Mutating a minibinder against a Shouchella repressor

The target is an HTH-type transcriptional repressor from Shouchella.

Target sequence: MTAVKDTSIGLYLKSLRKEKGLTIKQAAEIADVSGAHISRLETGARVHPKLDTLTKLSNTYEVELEEVLKSCGYM

Starting binder sequence: SLARARRELRRVAGELSRKAVENLSDMITAALAGSLDEENFAGYVGETRRLVRRSSRRARRLFRRLIRAIRRQMAAQ

Co-folded model of the target and the binder:
Amino acid sequence: MTAVKDTSIGLYLKSLRKEKGLTIKQAAEIADVSGAHISRLETGARVHPKLDTLTKLSNTYEVELEEVLKSCGYM
Amino acid sequence: SLARARRELRRVAGELSRKAVENLSDMITAALAGSLDEENFAGYVGETRRLVRRSSRRARRLFRRLIRAIRRQMAAQ
């Protein structure tokens, strides 16, 4: 099961979104990213999100960018 | 079956935008891994349906068949 570490970033991002009570469509609209990209991150298909994307999501989910970066393994 | 759907996607990939192929391929992979839920499915489908709308009739038909196969896989979880 090589995906456990990879899906942990996706599960973390999903938990942030659900904590804010946002659907993927709502999060996509607020963050100015595609719903497919959010889904790709949450399902683990992309395990290294770009910094720009993480910045947008951190603002949308109202979590400090540094905390998000630490949780995604950038720091 | 979803394996057949993946093979079909490869054969007609030239009739779809690169992003549509990427989305469908990633959906299939996530469905097989058991990581595709309804919210994530909707996120993929929203963009992908838009990308496929003006594609060939064969590509649109493949899209609908893939979506049905993916939904069947999700329901079996």
């Amino acid at each position: 099961m090589t995906a456990v570490k990879d899906t942990s970033i996706g599960l973390y991002l999903k938990s942030l979104r659900k904590e804010k009570g946002l659907t993927i469509k709502q999060a996509a609209e607020i963050a100015d990213v595609s719903g497919a990209h959010i889904s790709r991150l949450e399902t683990g298909a992309r395990v290294h999100p770009k910094l720009d994307t993480l910045t947008k999501l951190s603002n949308t989910y109202e979590v400090e960018l540094e905390e998000v970066l630490k949780s995604c393994g950038y720091m | 079956s979803l394996a057949r759907a993946r093979r079909e996607l490869r054969r007609v990939a030239g009739e779809l935008s690169r992003k549509a192929v990427e989305n469908l391929s990633d959906m299939i992979t996530a469905a097989l891994a058991g990581s595709l839920d309804e919210e994530n499915f909707a996120g993929y489908v929203g963009e992908t349906r838009r990308l496929v709308r003006r594609s060939s009739r064969r590509a649109r038909r493949l899209f609908r068949r893939l979506i049905r196969a993916i939904r069947r896989q999700m329901a079996a979880q």

All structures and outcomes here are computed predictions that have not been checked by experiment.

Q: What happens when the binder's aspartate 26 is mutated to asparagine, tyrosine 44 to phenylalanine and serine 55 to alanine?

A: Predicted binding is much weaker, so the starting design remains the parent, the best design so far. In it, Asp26 on helix 2 forms a salt bridge with target Arg40, and Tyr44 on helix 3 hydrogen bonds to target Thr43. Asparagine removes the charge and phenylalanine the hydroxyl, and either loss could explain why the variant cannot be placed reliably on the target. Binder Ser55, in a loop, has no lasting target contact.

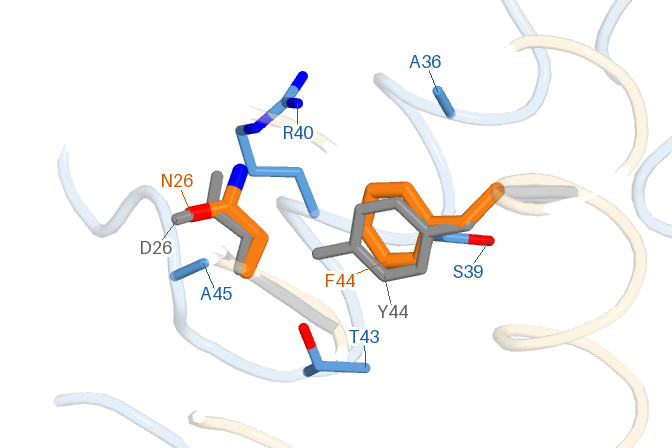
Tyrosine 44 to phenylalanine and aspartate 26 to asparagine, overlaid on the parent's pose, with old side chains gray, new ones orange and target residues, including Arg40 and Thr43, blue. Each close-up shows one of several predicted models, with close polar atoms joined by dashes; a bond that most other predictions lack is treated as absent in the text.

Q: What about asparagine 40 to threonine with glutamate 47 to aspartate, both on the binder's helix 3?

A: The pair scores far below the parent and is dropped. Binder Asn40 hydrogen bonds to target Lys14 and Glu42, while Glu47 rests against target Ala36. Threonine is shorter and lacks asparagine's amide, so it may miss those partners, though the modelled complex is too uncertain to show this.

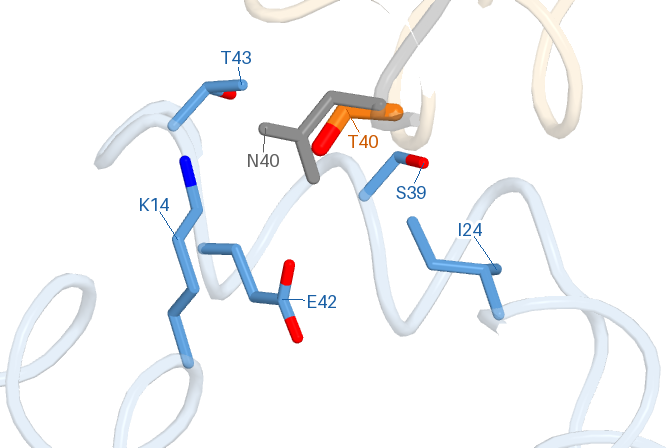
Asparagine 40 to threonine, overlaid on the parent's pose, with target Lys14, Ser39, Glu42 and Thr43.

Q: How does the binder respond to serine 35 to asparagine and glutamate 39 to aspartate?

A: It is predicted to bind more tightly, and both mutations enter the parent. Loop residue Ser35 hydrogen bonds to the backbone of target Thr43, whereas Asn35 only grazes target Lys14 and Thr43. On helix 3, Glu39 forms salt bridges with target Arg17 and Lys18 and touches target Ile24; Asp39 keeps just the Arg17 bridge. The contacts do not explain the gain. A shorter acid may cost less flexibility to hold in place, but this trial does not separate the mutations.

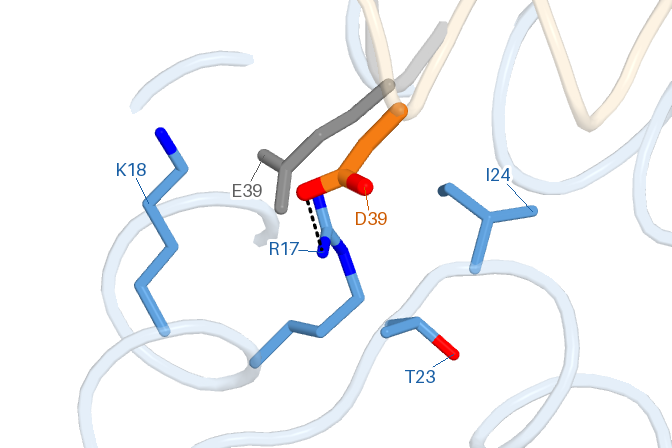
Glutamate 39 to aspartate, with target Arg17, Lys18 and Ile24.

Q: What comes of glutamate 22 to leucine and glutamate 47 to serine?

A: Predicted affinity is lower, and neither is kept. On the binder's helix 2, Leu22 lies against target Arg40 as Glu22 does. Binder Ser47 still touches target Ala36 and adds a hydrogen bond to its backbone. Removing two negative charges facing a site rich in arginine and lysine may outweigh that bond.

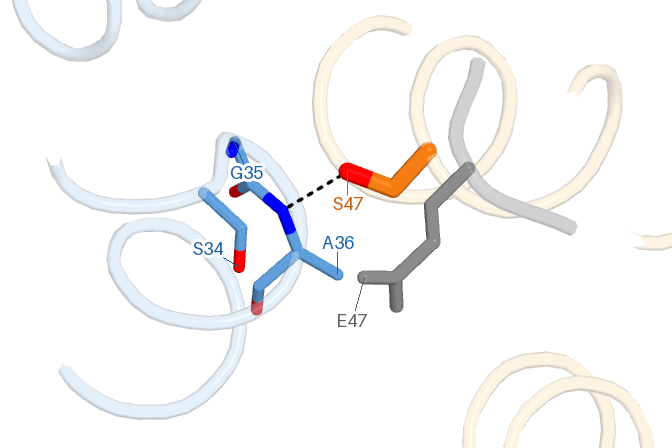
Glutamate 47 to serine, with target Ser34, Gly35 and Ala36.

Q: And alanine 30 to glycine with tyrosine 44 to tryptophan?

A: Together they are predicted to weaken binding greatly, so the parent stays. Its Ala30, on helix 2, touches target Thr43, and its Tyr44 lies across target Ala36, Ser39 and Arg40 while hydrogen bonding to Thr43. The variant has no dependable bound position. Glycine removes a methyl group and tends to loosen helices, while tryptophan is bulkier and lacks the hydroxyl, so either could be responsible.

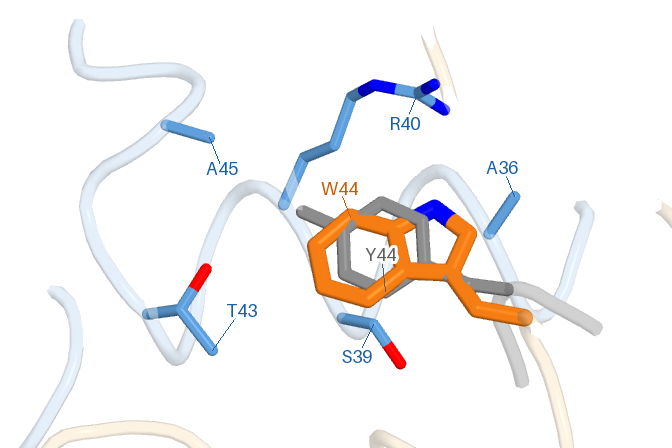
Tyrosine 44 to tryptophan, with target Ala36, Ser39, Arg40 and Thr43.

Q: What if tyrosine 44 to tryptophan comes instead with glutamate 22 to glutamine and asparagine 23 to glutamine?

A: This variant also scores far below the parent and is discarded. Binder Glu22 leans on target Arg40 and binder Asn23 hydrogen bonds to it; the mutations neutralize one and lengthen the other, and no clear binding arrangement emerges. Tryptophan is a suspect, being shared with the previous trial, but it is not tested alone.

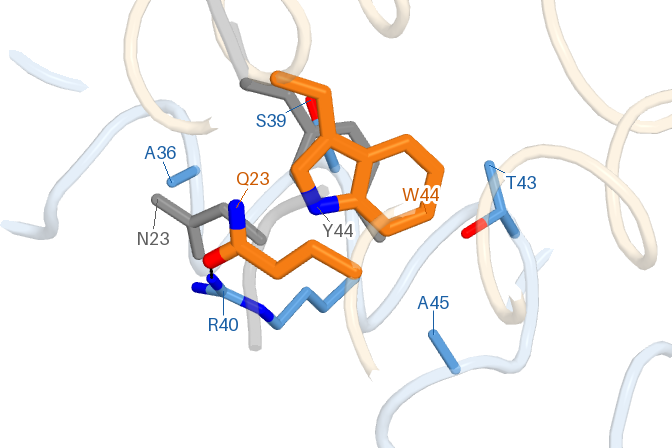
Tyrosine 44 to tryptophan and asparagine 23 to glutamine, with target Ser39, Arg40 and Thr43.

Q: What does asparagine 40 to threonine do by itself?

A: Predicted affinity is much lower, and the binder keeps Asn40. With threonine, its placement on the target becomes uncertain. This parent seems to depend on the asparagine's hydrogen bonds to target Lys14 and Glu42, which a short, branched side chain probably cannot reproduce.

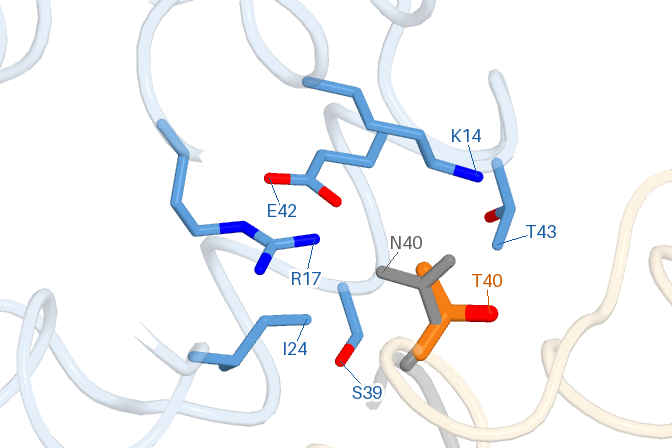
Asparagine 40 to threonine, with target Lys14, Ile24, Ser39, Glu42 and Thr43.

Q: What is the effect of isoleucine 70 to valine, on the binder's helix 4?

A: Predicted binding is stronger, and Val70 is carried forward. Neither side chain makes a consistent contact with the target, and at the interface binder Tyr44 loses its contact with target Ala36. Trimming a methyl group might adjust how the binder's helices fit together, but the contacts offer no explanation.

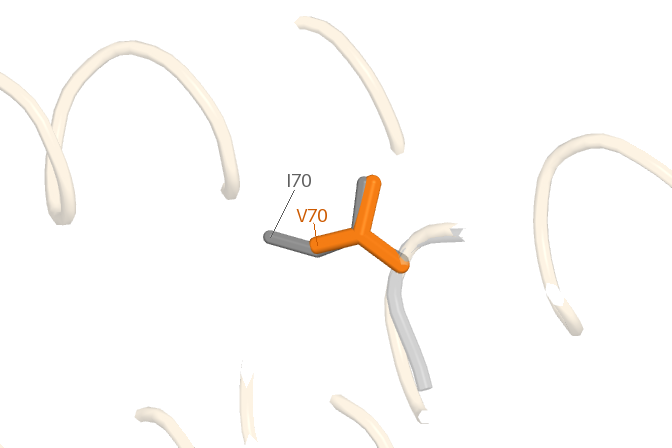
Isoleucine 70 to valine, with no target residue near enough to draw.

Q: How do asparagine 23 to isoleucine, asparagine 35 to glutamate and glycine 43 to alanine fare?

A: The variant is predicted to bind far more weakly, and the parent is unchanged. Isoleucine's side chain cannot replace the hydrogen bond from binder Asn23 to target Arg40, and Glu35 adds charge at a loop position that only brushes the target. Gly43, on helix 3, is close enough to target Ala36 for their backbones to hydrogen bond, so even a methyl group might crowd it. With three mutations and no trustworthy complex, the cause stays open.

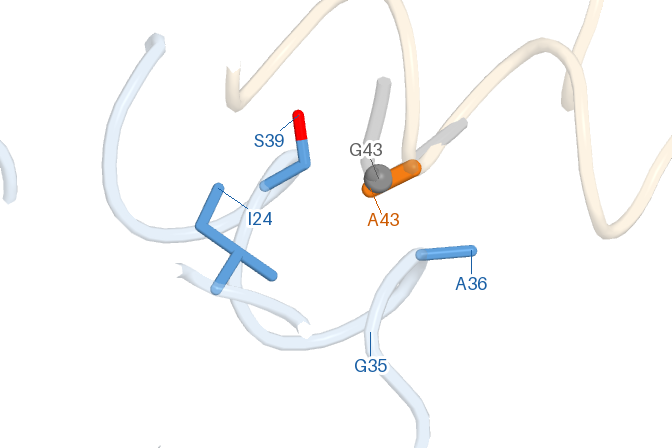
Glycine 43 to alanine, with target Ile24, Gly35, Ala36 and Ser39.

Q: What happens with arginine 4 to alanine, asparagine 40 to threonine and glutamate 47 to aspartate?

A: This combination scores above the parent and replaces it. Binder Thr40 gives up the hydrogen bonds to target Lys14 and Glu42, but nestles against target Ile24, Ser39 and Thr43 and keeps its backbone hydrogen bond to Ser39. Where binder Glu47 only touches target Ala36, Asp47 also hydrogen bonds to target Ser34 and the backbone of Gly35 and Ala36. These lie at the start of a helix, where exposed backbone NH groups suit a short acid. Elsewhere, binder Asp39 gains contact with target Ile24, and binder Tyr44 a backbone hydrogen bond to target Ser39. Position 4, on helix 1, has no regular target contact before or after.

The same mutations at 40 and 47 score far below the starting design in the second trial. Their value therefore appears to depend on one or more of the binder's Ala4, Asn35, Asp39 and Val70.

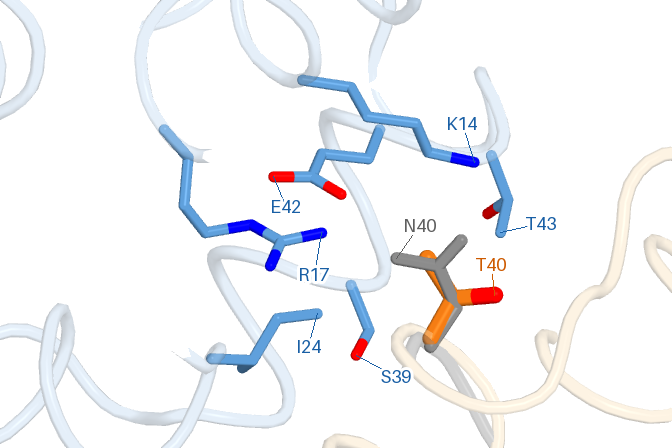
Asparagine 40 to threonine, shown among target Lys14, Ile24, Ser39, Glu42 and Thr43.

Q: What about asparagine 23 to methionine with glycine 43 to leucine?

A: Predicted binding is far weaker, and both are dropped. Methionine lacks the amide that binder Asn23 offers target Arg40, and leucine puts bulk where the binder's backbone meets target Ala36. The variant finds no convincing fit. Lost hydrogen bonding and crowding are both plausible, but these positions again change together.

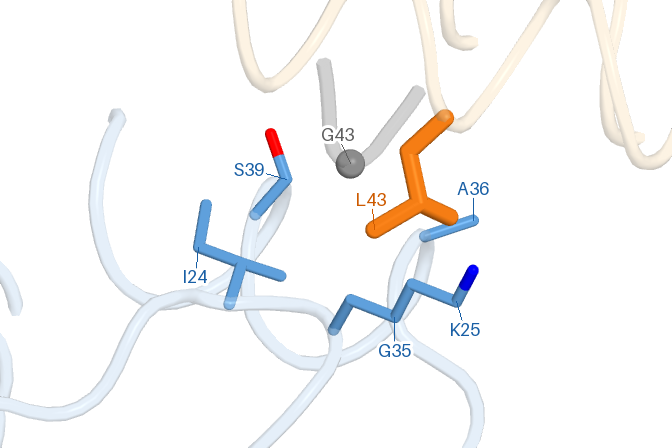
Glycine 43 to leucine, with target Ile24, Gly35, Ala36 and Ser39.

Q: How does alanine 30 to glutamine compare with the parent?

A: It scores far below, so Ala30 stays. The binder's alanine touches target Thr43, while glutamine reaches both Thr43 and Ala45, so lost contact is not the explanation. A long polar side chain may be cramped here, or shielded from water without gaining a hydrogen bond in return.

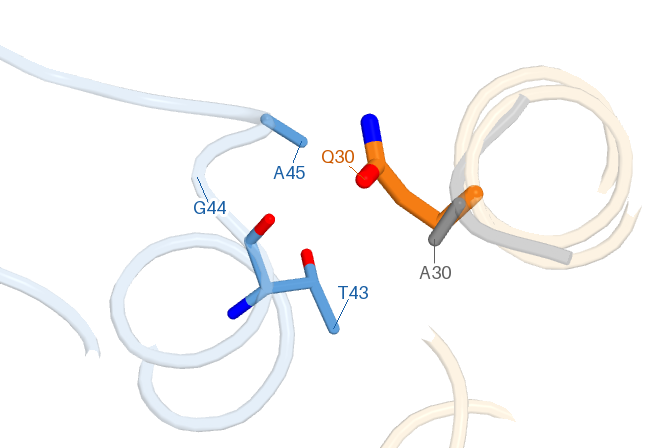
Alanine 30 to glutamine, with target Thr43, Gly44 and Ala45.

Q: What does a charge reversal, glutamate 22 to arginine, do?

A: Predicted affinity is about the same, and the parent keeps Glu22. Binder Arg22 still lies against target Arg40, although this brings two positive charges close. The binder's glutamate makes no salt bridge there, which may be why charge at this position matters so little.

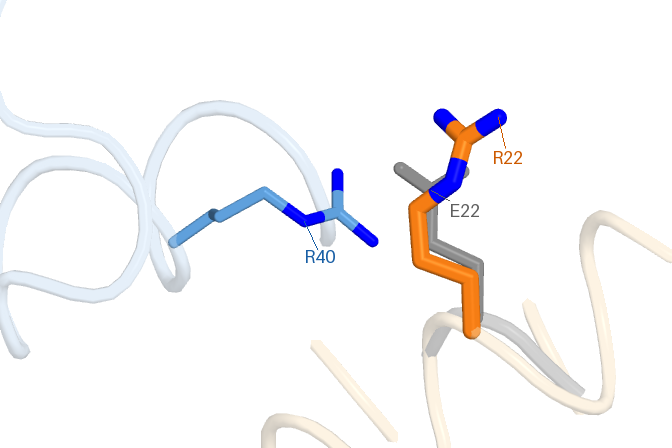
Glutamate 22 to arginine, with target Arg40.

Q: And tyrosine 44 to glutamine?

A: This is predicted to weaken binding sharply and is not kept. The parent's Tyr44 covers target Ala36, Ser39 and Arg40, and hydrogen bonds to Thr43 and, through its backbone, to Ser39. With glutamine the complex is poorly defined. Glutamine can hydrogen bond too, so the ring's broad surface and reach are probably what is missed.

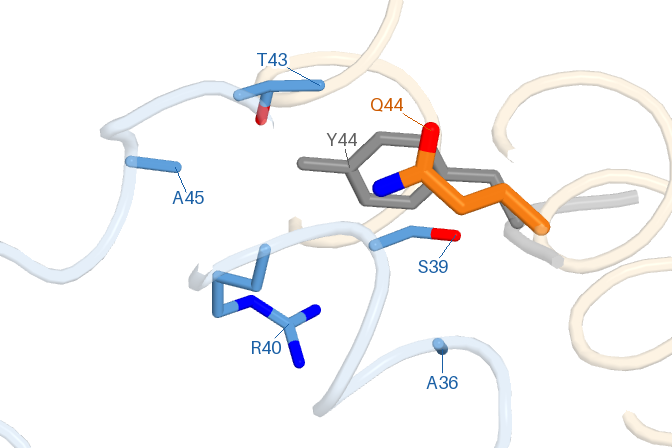
Tyrosine 44 to glutamine, overlaid on the parent's pose, with target Ala36, Ser39, Arg40 and Thr43.

Q: What follows from glutamate 22 to asparagine and aspartate 37 to glutamate?

A: The variant is predicted to bind much more weakly and is set aside. Asp37, in a binder loop, forms a salt bridge with target Lys14, and glutamate carries that charge one carbon farther out. No reliable complex shows where it ends up. Since binder position 22 tolerates arginine beside target Arg40, Glu37 is the likelier cause, though Asn22 cannot be ruled out.

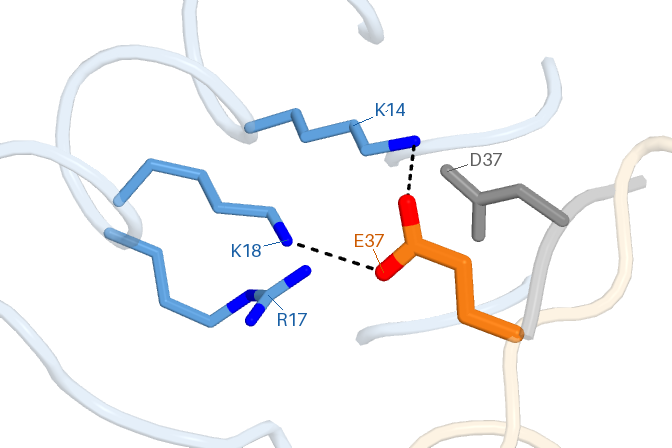
Aspartate 37 to glutamate, with target Lys14, Arg17 and Lys18.

Q: What happens with aspartate 39 to glutamate, which restores the starting residue?

A: Predicted affinity is far lower, and Asp39 stays. The binder's aspartate sits against target Arg17 and Ile24 and forms a salt bridge with Arg17, whereas the glutamate variant cannot be placed with confidence. Glu39 makes salt bridges in the starting design, so its extra length seems to be a problem in this later setting, perhaps because binder Thr40 now also touches target Ile24.

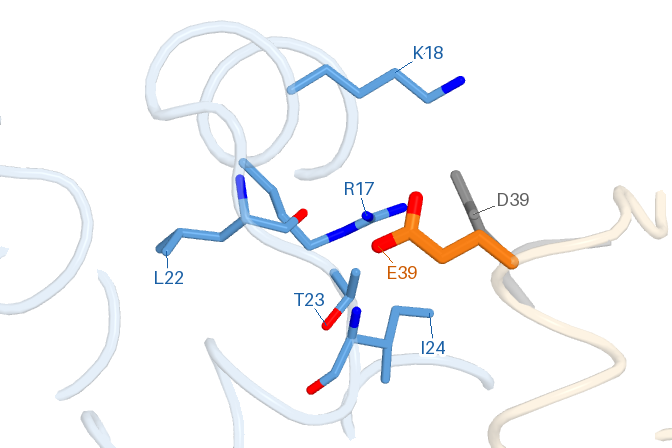
Aspartate 39 to glutamate, overlaid on the parent's pose, with target Arg17, Lys18 and Ile24.

The best design overall comes from the tenth trial. Its predicted binding is far stronger than the starting design's, and its interface is modelled with confidence. It carries arginine 4 to alanine, serine 35 to asparagine, glutamate 39 to aspartate, asparagine 40 to threonine, glutamate 47 to aspartate and isoleucine 70 to valine.

Final binder sequence: SLAAARRELRRVAGELSRKAVENLSDMITAALAGNLDEDTFAGYVGDTRRLVRRSSRRARRLFRRLIRAVRRQMAAQ

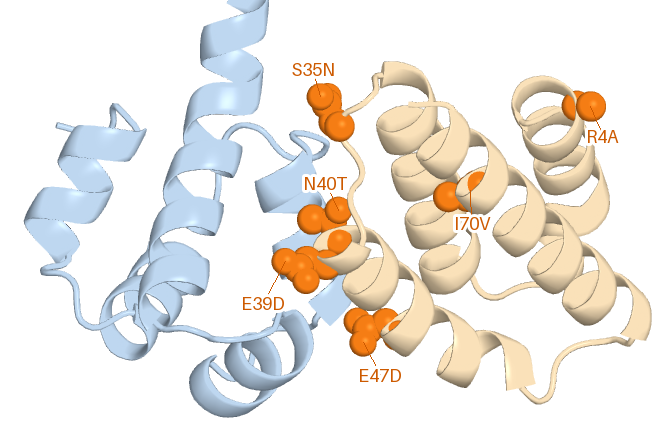
The whole final complex, with the target pale blue, the binder pale orange and side chains that differ from the start as orange spheres.

Against this target, the predictions favor a binder with short, well-placed acids: Asp26 for target Arg40, Asp37 for target Lys14, Asp39 for target Arg17, and Asp47 for the helix start at target Ser34 to Ala36. Of these, only Asp39 is tested alone. They also favor Tyr44 lying along the target helix and hydrogen bonding to its Thr43, a small Ala30 beside that same threonine and, on evidence from combined mutations, Gly43 against target Ala36 and the amide of Asn23 at target Arg40. Binder position 40 depends on context, with threonine favored only alongside the final design's other mutations.

The predictions argue against glutamine at binder positions 30 and 44 and, in the final setting, glutamate at 39. Less directly, they discourage other aromatic rings at 44, added bulk at 43, hydrophobic residues at 23 and a longer acid at 37. Binder position 22 accepts either charge, but elsewhere a side chain's length can matter even when its charge is unchanged.